Sequence variants of a 74-residue minibinder against a LIM zinc-binding domain-containing protein

The target was a LIM zinc-binding domain-containing protein from Oscillospiraceae, possibly a single domain of the full protein.

Target sequence: MNEIYECANCGCTIENEEELYEVEDEIICEDCFNDETFTCSHCGERYFYRNSVSDENTAICQNCYDNYYRRCERCGCIIHDDNVYWDGDYPYCSDCYDEEEQCRHIHDYGYKPVPIFYRCSNEGENVRCYGVELEIDNGGKDDENAQELDGIANREDELMYIKSDSSLDEGMELVSHPCSMNYHKYDFPWKEIMKRAVRLGYRSHNTSTCGLHVHIGRCSLGNTYERQEDVISRILFFFESHWNELFRFSRRSEESAEHWAARHGYEDRPKEILEKAKKSSKGRYACVNITNISTVEIRLFRGTLKWNTFMASLELVDAICENAIRHSDDELHKQSWADFVMDISTDYTELITYLKEKRLYVNEPVETEEED

Starting binder sequence, the first baseline: MDKRTRKAIAKNFPSASPEEKEEIFEMYKALEKMSDDELIALQKEFDALAEQSEAAAKLNQLFFATLYMLWWQR

Structure prediction before any mutation:
Amino acid sequence: MNEIYECANCGCTIENEEELYEVEDEIICEDCFNDETFTCSHCGERYFYRNSVSDENTAICQNCYDNYYRRCERCGCIIHDDNVYWDGDYPYCSDCYDEEEQCRHIHDYGYKPVPIFYRCSNEGENVRCYGVELEIDNGGKDDENAQELDGIANREDELMYIKSDSSLDEGMELVSHPCSMNYHKYDFPWKEIMKRAVRLGYRSHNTSTCGLHVHIGRCSLGNTYERQEDVISRILFFFESHWNELFRFSRRSEESAEHWAARHGYEDRPKEILEKAKKSSKGRYACVNITNISTVEIRLFRGTLKWNTFMASLELVDAICENAIRHSDDELHKQSWADFVMDISTDYTELITYLKEKRLYVNEPVETEEED
Amino acid sequence: MDKRTRKAIAKNFPSASPEEKEEIFEMYKALEKMSDDELIALQKEFDALAEQSEAAAKLNQLFFATLYMLWWQR
């Protein structure tokens, strides 16, 4: 007959040495071991549950917690120190950190969400998409105003976010996810957003600070790197060859264009303009900005809160892309502005109207409305 | 960040299988870390190889899909 032990937790007699367990310097029975103790997920040692730190998925001992872990400020889950995301002095898990950023109505300048591409239901997956950045000013960098505008845009899907921009006096930047031209025209609630922004006191065209910038995904311009480079060079050539017409289209002053939408300089060969643009000291302030490997950014346009002008600008960008894709260098070298305008699609209804208004079409004037 | 990226992939590639979506996710994480010069060199390699086999063409399609999502990063 062996030595008799008494369970330190429940007081029962332990007569079989094989059913004796030791946890935290206490001798306990098998039932208490199975029911009242756990294995620490960090160190692998056995502890009483009354001494654990736990969440839904994890149980660790107090010592491991104190040395290597903390709780997410939002959800309370246990996070290893190596996996913590910091917002100031506050720790978050990856998912809660992402949610805190997404809940802001006005994001920091550097905010770059993974893009979601929106196309109309009748469009294929390969239809070219455009990212829009529309600056608005004079209405304030105001969380309640941003919430109203986000509320219109993001009723069902996340279409738009709002960023701060230090180049504005009292305003903010409206940034779309990439949408097809037809999605921007027919499905994106730009008209309602613009009307609300005006009602809230924002201006865009009637400022010295606001632009409208359009991003084009370079992968939509060709299926190889070299084809993309060819098309980009042709876009650059078009801008230099027709600068007078494009400058008039933009409604920028010469001072504003030099500051916010600088040209690279004409060359007879499109590839020479491309090489110049790649080395440009103007960077993101060039009228055609190619510093981003994934996109080409058109910075030509003065900001606007008039939907017709906004949509004419997007249609012009699409027409320029199609022109650069469908024509050789030699054809573009011979192309006049009149040739370009006569060749564009009649579906570009807002572009054609705007060109007529600015006497950039067949010199047919139309009535215009005052623009904010 | 990983949850947001997976959500975006699911929305951007609704016809993709779960396995294809995971391949896109892993490619995105890898490409996000690369320099502009490395990405350009890699694209040129895929362009050259895509004509040579069905497997190379499929990998190039994955690369294009993933690079298209790198909207603001370079």
């Amino acid at each position: 007959m062996n030595e008799i032990y008494e369970c330190a937790n429940c007081g029962c007699t332990i007569e079989n040495e094989e059913e004796l367990y030791e946890v935290e310097d206490e001798i306990i029975c098998e039932d208490c071991f199975n029911d009242e103790t756990f294995t620490c997920s960090h160190c692998g040692e056995r502890y009483f549950y009354r001494n654990s730190v736990s969440d839904e998925n994890t149980a660790i001992c107090q010592n491991c917690y104190d040395n290597y872990y903390r709780r997410c400020e939002r959800c309370g889950c246990i996070i290893h120190d190596d996996n913590v995301y910091w917002d100031g002095d506050y720790p978050y898990c990856s998912d809660c950190y992402d949610e805190e950023e997404q809940c802001r109505h006005i994001h920091d300048y550097g905010y770059k969400p993974v893009p979601i591409f929106y196309r109309c239901s009748n469009e294929g997956e390969n239809v070219r998409c455009y990212g829009v950045e529309l600056e608005i000013d004079n209405g304030g960098k105001d969380d309640e105003n941003a919430q109203e505008l986000d509320g219109i845009a993001n009723r069902e899907d996340e279409l738009m976010y709002i960023k701060s921009d230090s180049s504005l006096d009292e305003g903010m930047e409206l940034v779309s996810h990439p949408c097809s031209m037809n999605y921007h025209k027919y499905d994106f609630p730009w008209k309602e957003i613009m009307k609300r922004a005006v009602r809230l006191g924002y201006r865009s065209h009637n400022t010295s600070t606001c632009g409208l910038h359009v991003h084009i995904g370079r992968c939509s311009l060709g299926n190889t790197y070299e084809r993309q480079e060819d098309v980009i060079s042709r876009i650059l050539f078009f801008f230099e060859s027709h600068w007078n017409e494009l400058f008039r289209f933009s409604r920028r002053s010469e001072e504003s264009a030099e500051h916010w939408a600088a040209r690279h300089g004409y060359e007879d060969r499109p590839k020479e303009i491309l090489e110049k643009a790649k080395k440009s000291s103007k960077g993101r302030y060039a009228c055609v900005n190619i510093t981003n490997i994934s996109t080409v950014e058109i910075r030509l346009f003065r900001g606007t809160l008039k939907w017709n002008t906004f949509m004419a600008s997007l249609e012009l960008v699409d027409a320029i892309c199609e022109n650069a894709i469908r024509h050789s260098d030699d054809e573009l070298h011979k192309q006049s502005w009149a040739d370009f305008v006569m060749d564009i699609s009649t579906d570009y209804t807002e572009l054609i109207t705007y060109l007529k208004e600015k006497r950039l079409y067949v010199n047919e004037p139309v009535e215009t409305e005052e623009e904010d | 960040m990983d949850k947001r990226t997976r959500k975006a992939i699911a929305k951007n590639f609704p016809s993709a299988s779960p396995e294809e979506k995971e391949e896109i996710f892993e490619m995105y994480k890898a490409l996000e870390k690369m320099s502009d010069d490395e990405l350009i060199a890699l694209q040129k390699e895929f362009d050259a190889l895509a004509e040579q086999s069905e497997a190379a063409a499929k990998l190039n399609q994955l690369f294009f899909a993933t690079l298209y999502m790198l909207w603001w990063q370079r």

Everything said here about binding rests on computed structure predictions, and nothing was measured.

The first candidate carried two mutations, asparagine in place of Arg4 and tyrosine in place of Met69. As for this pair, the binder was predicted to end up binding worse, and the baseline was kept. Arg4 lies on the binder's first helix, where it formed a salt bridge with the target's Glu158; Asn4 instead hydrogen-bonded to the target's Asp98. Met69, on the last helix, had only light contact with the target's Val114, Pro115 and Phe117, whereas Tyr69 settled against Val114. Elsewhere, the binder's Lys11 lost its salt bridge with the target's Asp157. Leaving two acidic target residues without their charged partners at once may have contributed, but the two mutations cannot be separated.

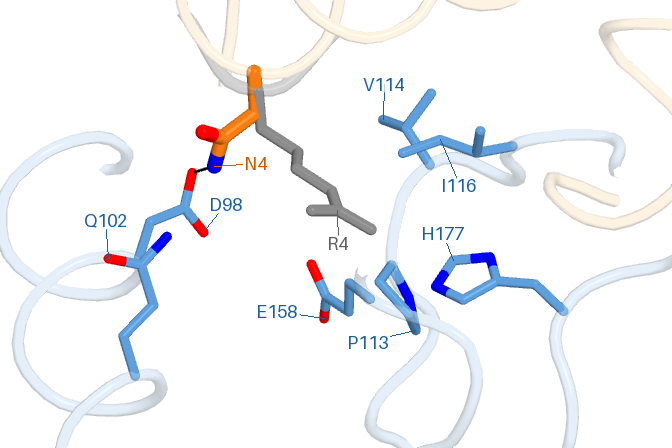
Close-up of asparagine in place of Arg4, with the old side chain in gray, the new one in orange and target residues Asp98, Gln102, Pro113, Val114, Ile116, Glu158 and His177 in blue. In every panel, a dashed line is a polar contact in that particular model; the text counts only contacts that most of the models share.

The next candidate combined isoleucine in place of Leu70 with leucine in place of Gln73. Its interaction with the target was predicted to keep the strength of the baseline, which stayed in place. Residue 70, on the last helix, had no lasting contact with the target either before or after. Gln73, in the C-terminal tail, had only brushed the target's Lys112; Leu73 lay against Lys112 and Pro115. The added nonpolar contact brought no predicted gain, perhaps because it came at the edge of the interface and replaced a polar side chain that could also interact with water.

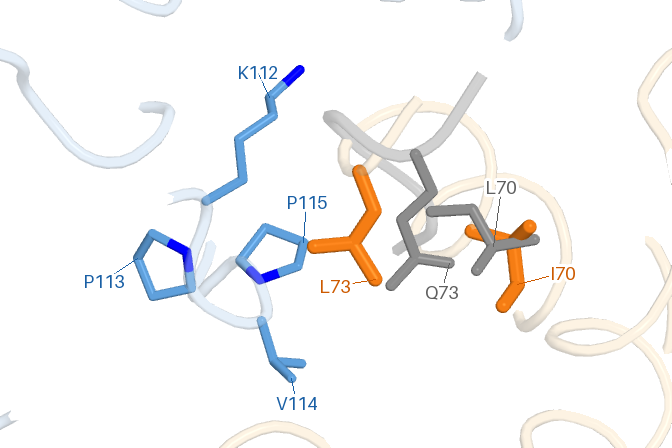
Close-up of leucine in place of Gln73 and isoleucine in place of Leu70, with the old binder laid onto the new pose and target residues Lys112, Pro113, Val114 and Pro115 drawn.

The third candidate had serine in place of Leu70. In this variant, recognition of the target was predicted to be equal to that of the baseline, which did not change. Neither leucine nor serine at this position held a lasting contact with the target, so a switch from nonpolar to polar had little to act on directly. Away from the mutation, the binder's Met1 gained contact with the target's Asp98, while Asn12 lost its packing against Phe117.

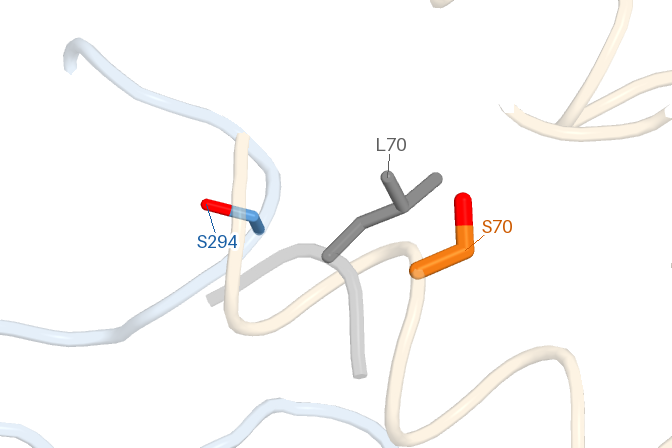
Close-up of serine in place of Leu70, with target residue Ser294 drawn.

The fourth candidate had leucine in place of Phe64, on the last helix. Basically, this mutation was predicted to push binding upward, and the candidate became the new baseline. Both side chains rested on the target's Asn223, so the direct contact was nearly unchanged. The one recorded gain was at the binder's Tyr68, which now also reached the target's Ser220. A smaller, nonaromatic side chain may fit this spot a little more easily, but the contacts alone do not account for the result.

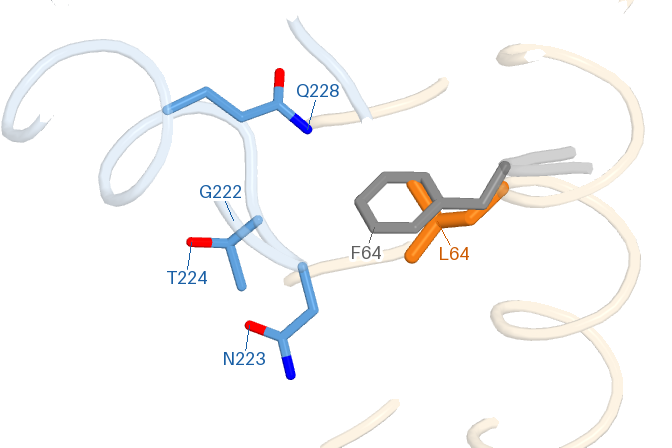
Close-up of leucine in place of Phe64, with target residues Gly222, Asn223, Thr224 and Gln228 drawn.

The following candidate had serine in place of Phe13, in the loop after the first helix. This mutation was predicted to render the binder equally potent at binding the target, relative to the baseline, which was retained. Phe13 had made only slight contact with the target's Glu125, and Ser13 did the same. An aromatic ring offers little to an acidic side chain, which may be why removing it cost nothing in the prediction. The hydrogen bond from the backbone of Met1 to Asp98 was lost, without visible consequence.

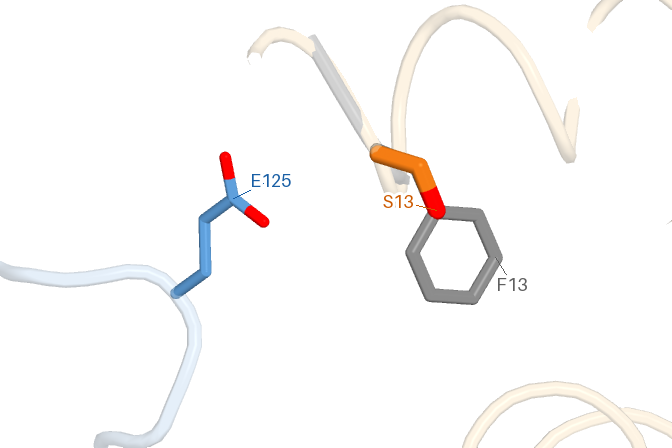
Close-up of serine in place of Phe13, with target residue Glu125 drawn.

The next candidate paired phenylalanine in place of Leu64 with isoleucine in place of Thr66, both on the last helix. As for this pair, the binder was predicted to end up binding about as well as before, and the baseline stood. Phe64 reached the target's Cys219 as well as Asn223, while residue 66 had no lasting target contact in either form. Losses appeared elsewhere: the binder's Gln43 no longer hydrogen-bonded to Gln228, and Tyr68 left Ser220. Because the pair restored phenylalanine at position 64 without a predicted penalty, the preference for leucine there looks less than firm, although the change at position 66 could have masked an effect.

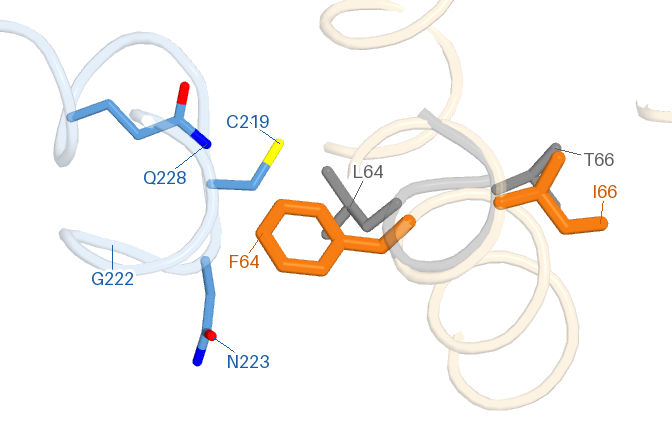
Close-up of phenylalanine in place of Leu64 and isoleucine in place of Thr66, with target residues Cys219, Gly222, Asn223 and Gln228 drawn.

Another candidate joined tyrosine in place of Arg4 and leucine in place of Ala8, both on the first helix. Its interaction with the target was predicted to lose strength against the baseline, which was kept. In this baseline Arg4 made only light contact with the target's Asp98, Gln102, Pro113, Val114 and Glu158; Tyr4 kept a slight touch on Pro113 and Val114 alone. Leu8 held the contact of Ala8 with Val114 and added Ile116. The binder's Asn12 lost its packing against Phe117. More nonpolar contact at position 8 therefore did not bring a better prediction, and the contacts do not show which of the two mutations was responsible.

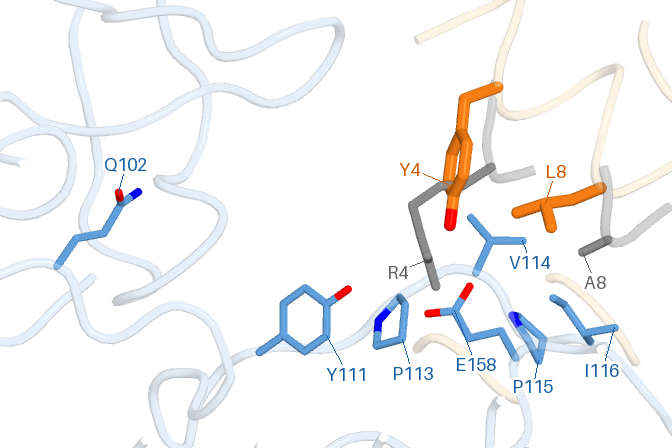
Close-up of tyrosine in place of Arg4 and leucine in place of Ala8, with target residues Gln102, Tyr111, Pro113, Val114, Pro115, Ile116 and Glu158 drawn.

The next candidate had proline in place of Ala8. In this variant, recognition of the target was predicted to be equal to that of the baseline, which remained. Pro8 kept the contact with the target's Val114 and added Ile116, while Arg4 gained a salt bridge with Asp98 and a hydrogen bond to its backbone. Against this, the binder's Trp72 lost contact with Phe117. These gains and losses may have offset each other.

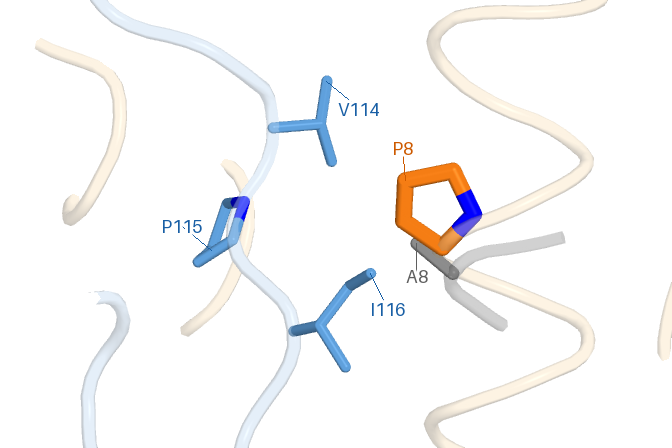
Close-up of proline in place of Ala8, with target residues Val114, Pro115 and Ile116 drawn.

The candidate after that had isoleucine in place of Lys44, on the third helix. Basically, this mutation was predicted to push binding nowhere, and the baseline was unchanged. Both side chains lay against the target's Tyr225. Lysine's long carbon chain and isoleucine's branched one can each cover an aromatic ring, a likely reason for the tie. The binder's Arg4 also gained a hydrogen bond to Tyr111.

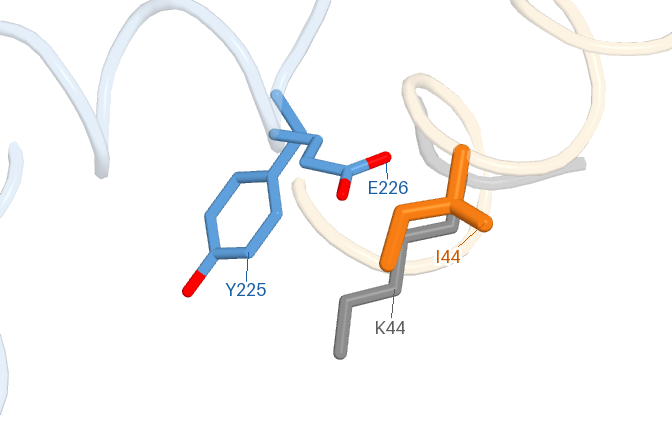
Close-up of isoleucine in place of Lys44, with target residues Tyr225 and Glu226 drawn.

Valine in place of Ile40 and glutamate in place of Asp47, both on the third helix, made up the next candidate. The two mutations were predicted to render the binder equally potent at binding the target, relative to the baseline, which was retained. Val40 kept the contacts of Ile40 with the target's Tyr225 and Ile293. Glu47 kept both the packing against Thr224 and the side-chain hydrogen bond to the backbone of Tyr225. Each swap preserved the character of the residue, nonpolar at 40 and acidic at 47, which fits the unchanged prediction. The binder's Lys3 also gained a salt bridge with Glu99.

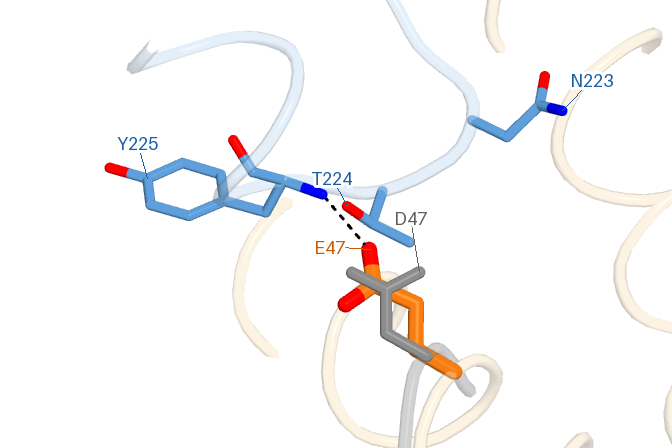
Close-up of glutamate in place of Asp47, with target residues Asn223, Thr224 and Tyr225 drawn.

The next candidate had glutamate in place of Arg4. As for this charge reversal, the binder was predicted to end up binding about as well as before, and the baseline did not move. Arg4 had only light contacts here, including Asp98 and Glu158, whereas Glu4 packed against the target's Val114 and hydrogen-bonded to its backbone. That new bond may have compensated for placing a negative charge near acidic residues. The backbone hydrogen bond from Met1 to Asp98 was lost.

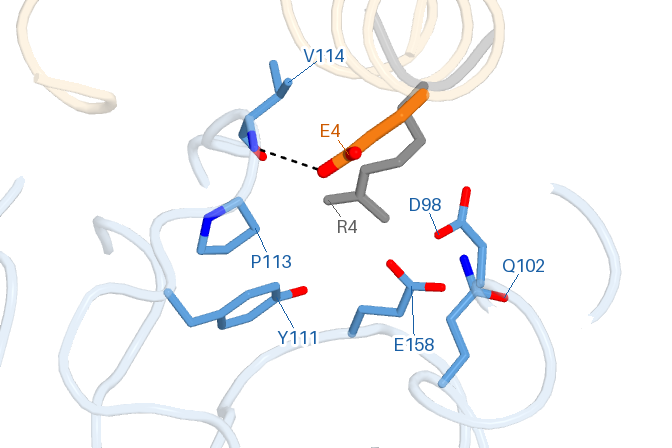
Close-up of glutamate in place of Arg4, with target residues Asp98, Gln102, Tyr111, Pro113, Val114 and Glu158 drawn.

Aspartate in place of Tyr68, on the last helix, and leucine in place of Trp72, in the C-terminal tail, formed the next candidate. Its interaction with the target was predicted to gain strength over the baseline, and it became the new baseline. Asp68 kept contact with the target's Phe117 and Cys219 but gave up Ser220. Trp72 had covered a broad patch including Pro115, Phe117, Tyr130, Pro178, His215 and Thr295; Leu72 kept only His215. The neighboring Trp71 moved onto Pro115 and Phe117, leaving Arg218 and Cys219, and Lys3 formed a salt bridge with Glu99. Trp71 may have taken over part of the nonpolar role of Trp72, but the two mutations were not tested apart.

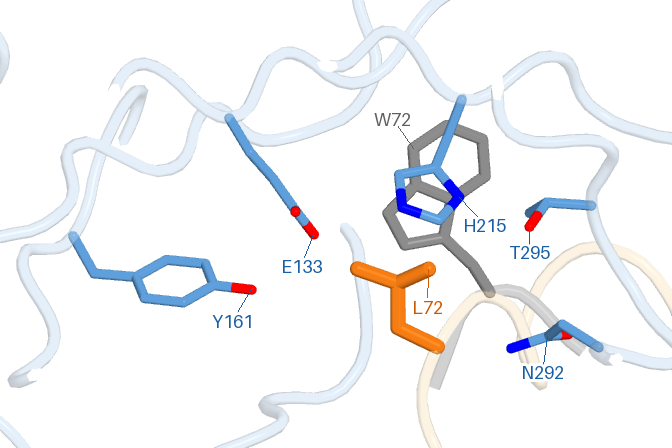
Close-up of leucine in place of Trp72, with the old binder laid onto the new pose and target residues Glu133, Tyr161, His215, Asn292 and Thr295 drawn.

The next candidate had methionine in place of Arg4. In this variant, recognition of the target was predicted to be equal to that of the baseline, which was kept. In the new baseline Arg4 again formed a salt bridge with the target's Glu158; Met4 gave that up and lay against Asp98 and Gln102. The flexible nonpolar chain may have recovered in contact what was lost in charge pairing. The binder's Leu39 also gained contact with Ile293, while Gln73 lost Val114.

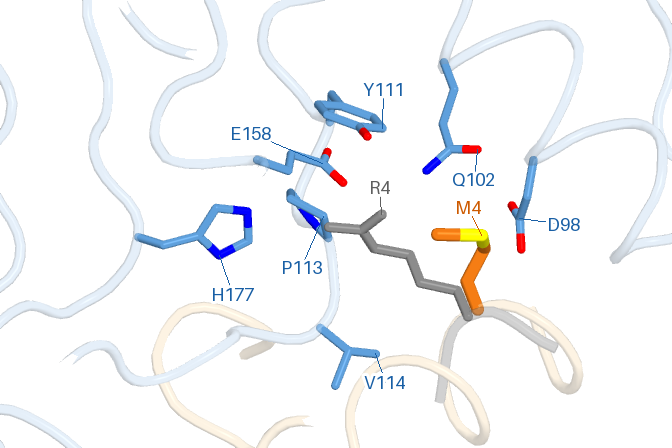
Close-up of methionine in place of Arg4, with target residues Asp98, Gln102, Tyr111, Pro113, Val114, Glu158 and His177 drawn.

The last candidate combined tyrosine in place of Lys3 with lysine in place of Arg74. Basically, the pair was predicted to push binding nowhere, and the baseline stood. Lys3, near the start of the first helix, lost its salt bridge with the target's Glu99, and Tyr3 found no lasting contact in exchange. Lys74, in the tail, rested on Ile293 just as Arg74 had. The salt bridge at position 3 may contribute little, since such pairs near the edge of an interface are often weakened by water.

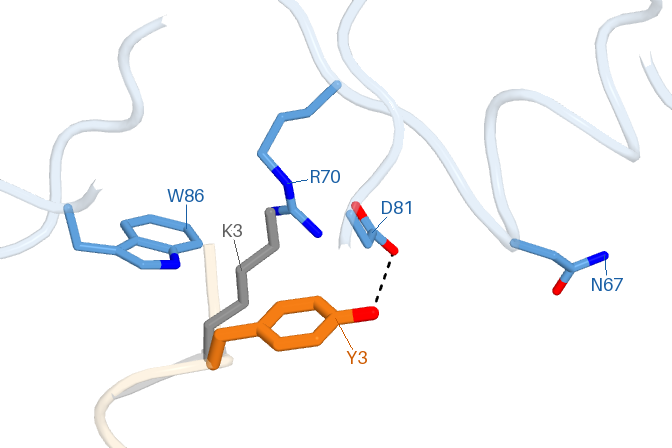
Close-up of tyrosine in place of Lys3, with the old binder laid onto the new pose and target residues Asn67, Arg70, Asp81 and Trp86 drawn.

The best design overall was therefore the baseline carrying Leu64, Asp68 and Leu72, which was predicted to bind better than the starting design.

Final binder sequence: MDKRTRKAIAKNFPSASPEEKEEIFEMYKALEKMSDDELIALQKEFDALAEQSEAAAKLNQLFLATLDMLWLQR

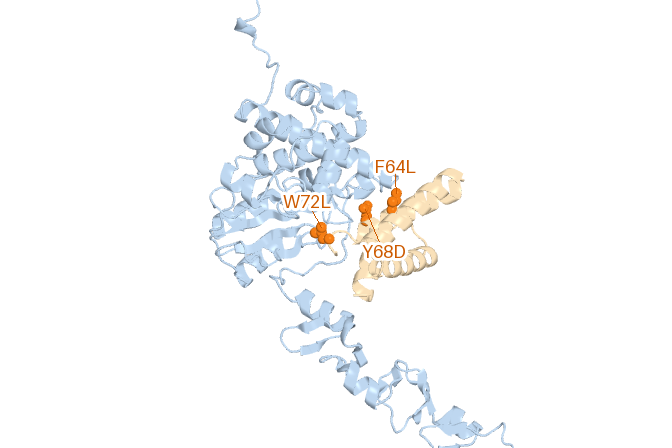
The whole final complex, with the target in pale blue, the binder in pale orange and the side chains that differ from the start shown as orange spheres.

Taken together, the predictions favor a binder that meets this target with three kinds of surface. On the first helix, Lys3, Arg4 and Lys11 face the acidic Glu99, Glu158 and Asp157, and Asn12 hydrogen-bonds to the backbone of Pro115 and Phe117. Basic residues suit this side, yet position 4 also tolerated glutamate and methionine, so no single charge there appears essential. Position 8, beside Val114, accepted alanine or proline. On the third helix, a branched nonpolar residue at 40 suits Tyr225 and Ile293, an acidic one at 47 reaches the backbone of Tyr225, and 44 needs only a chain able to cover that tyrosine. On the last helix and tail, Leu64 and Leu67 meet Cys219, and Trp71 covers the nonpolar patch around Pro115 and Phe117. Leucine at 64 was favored when tested alone, though not firmly, and Asp68 with Leu72 was favored only as a pair. The predictions advise against two combinations: asparagine at 4 with tyrosine at 69, and tyrosine at 4 with leucine at 8. They also give little reason to expect gains from position 70, or from added nonpolar contact for its own sake.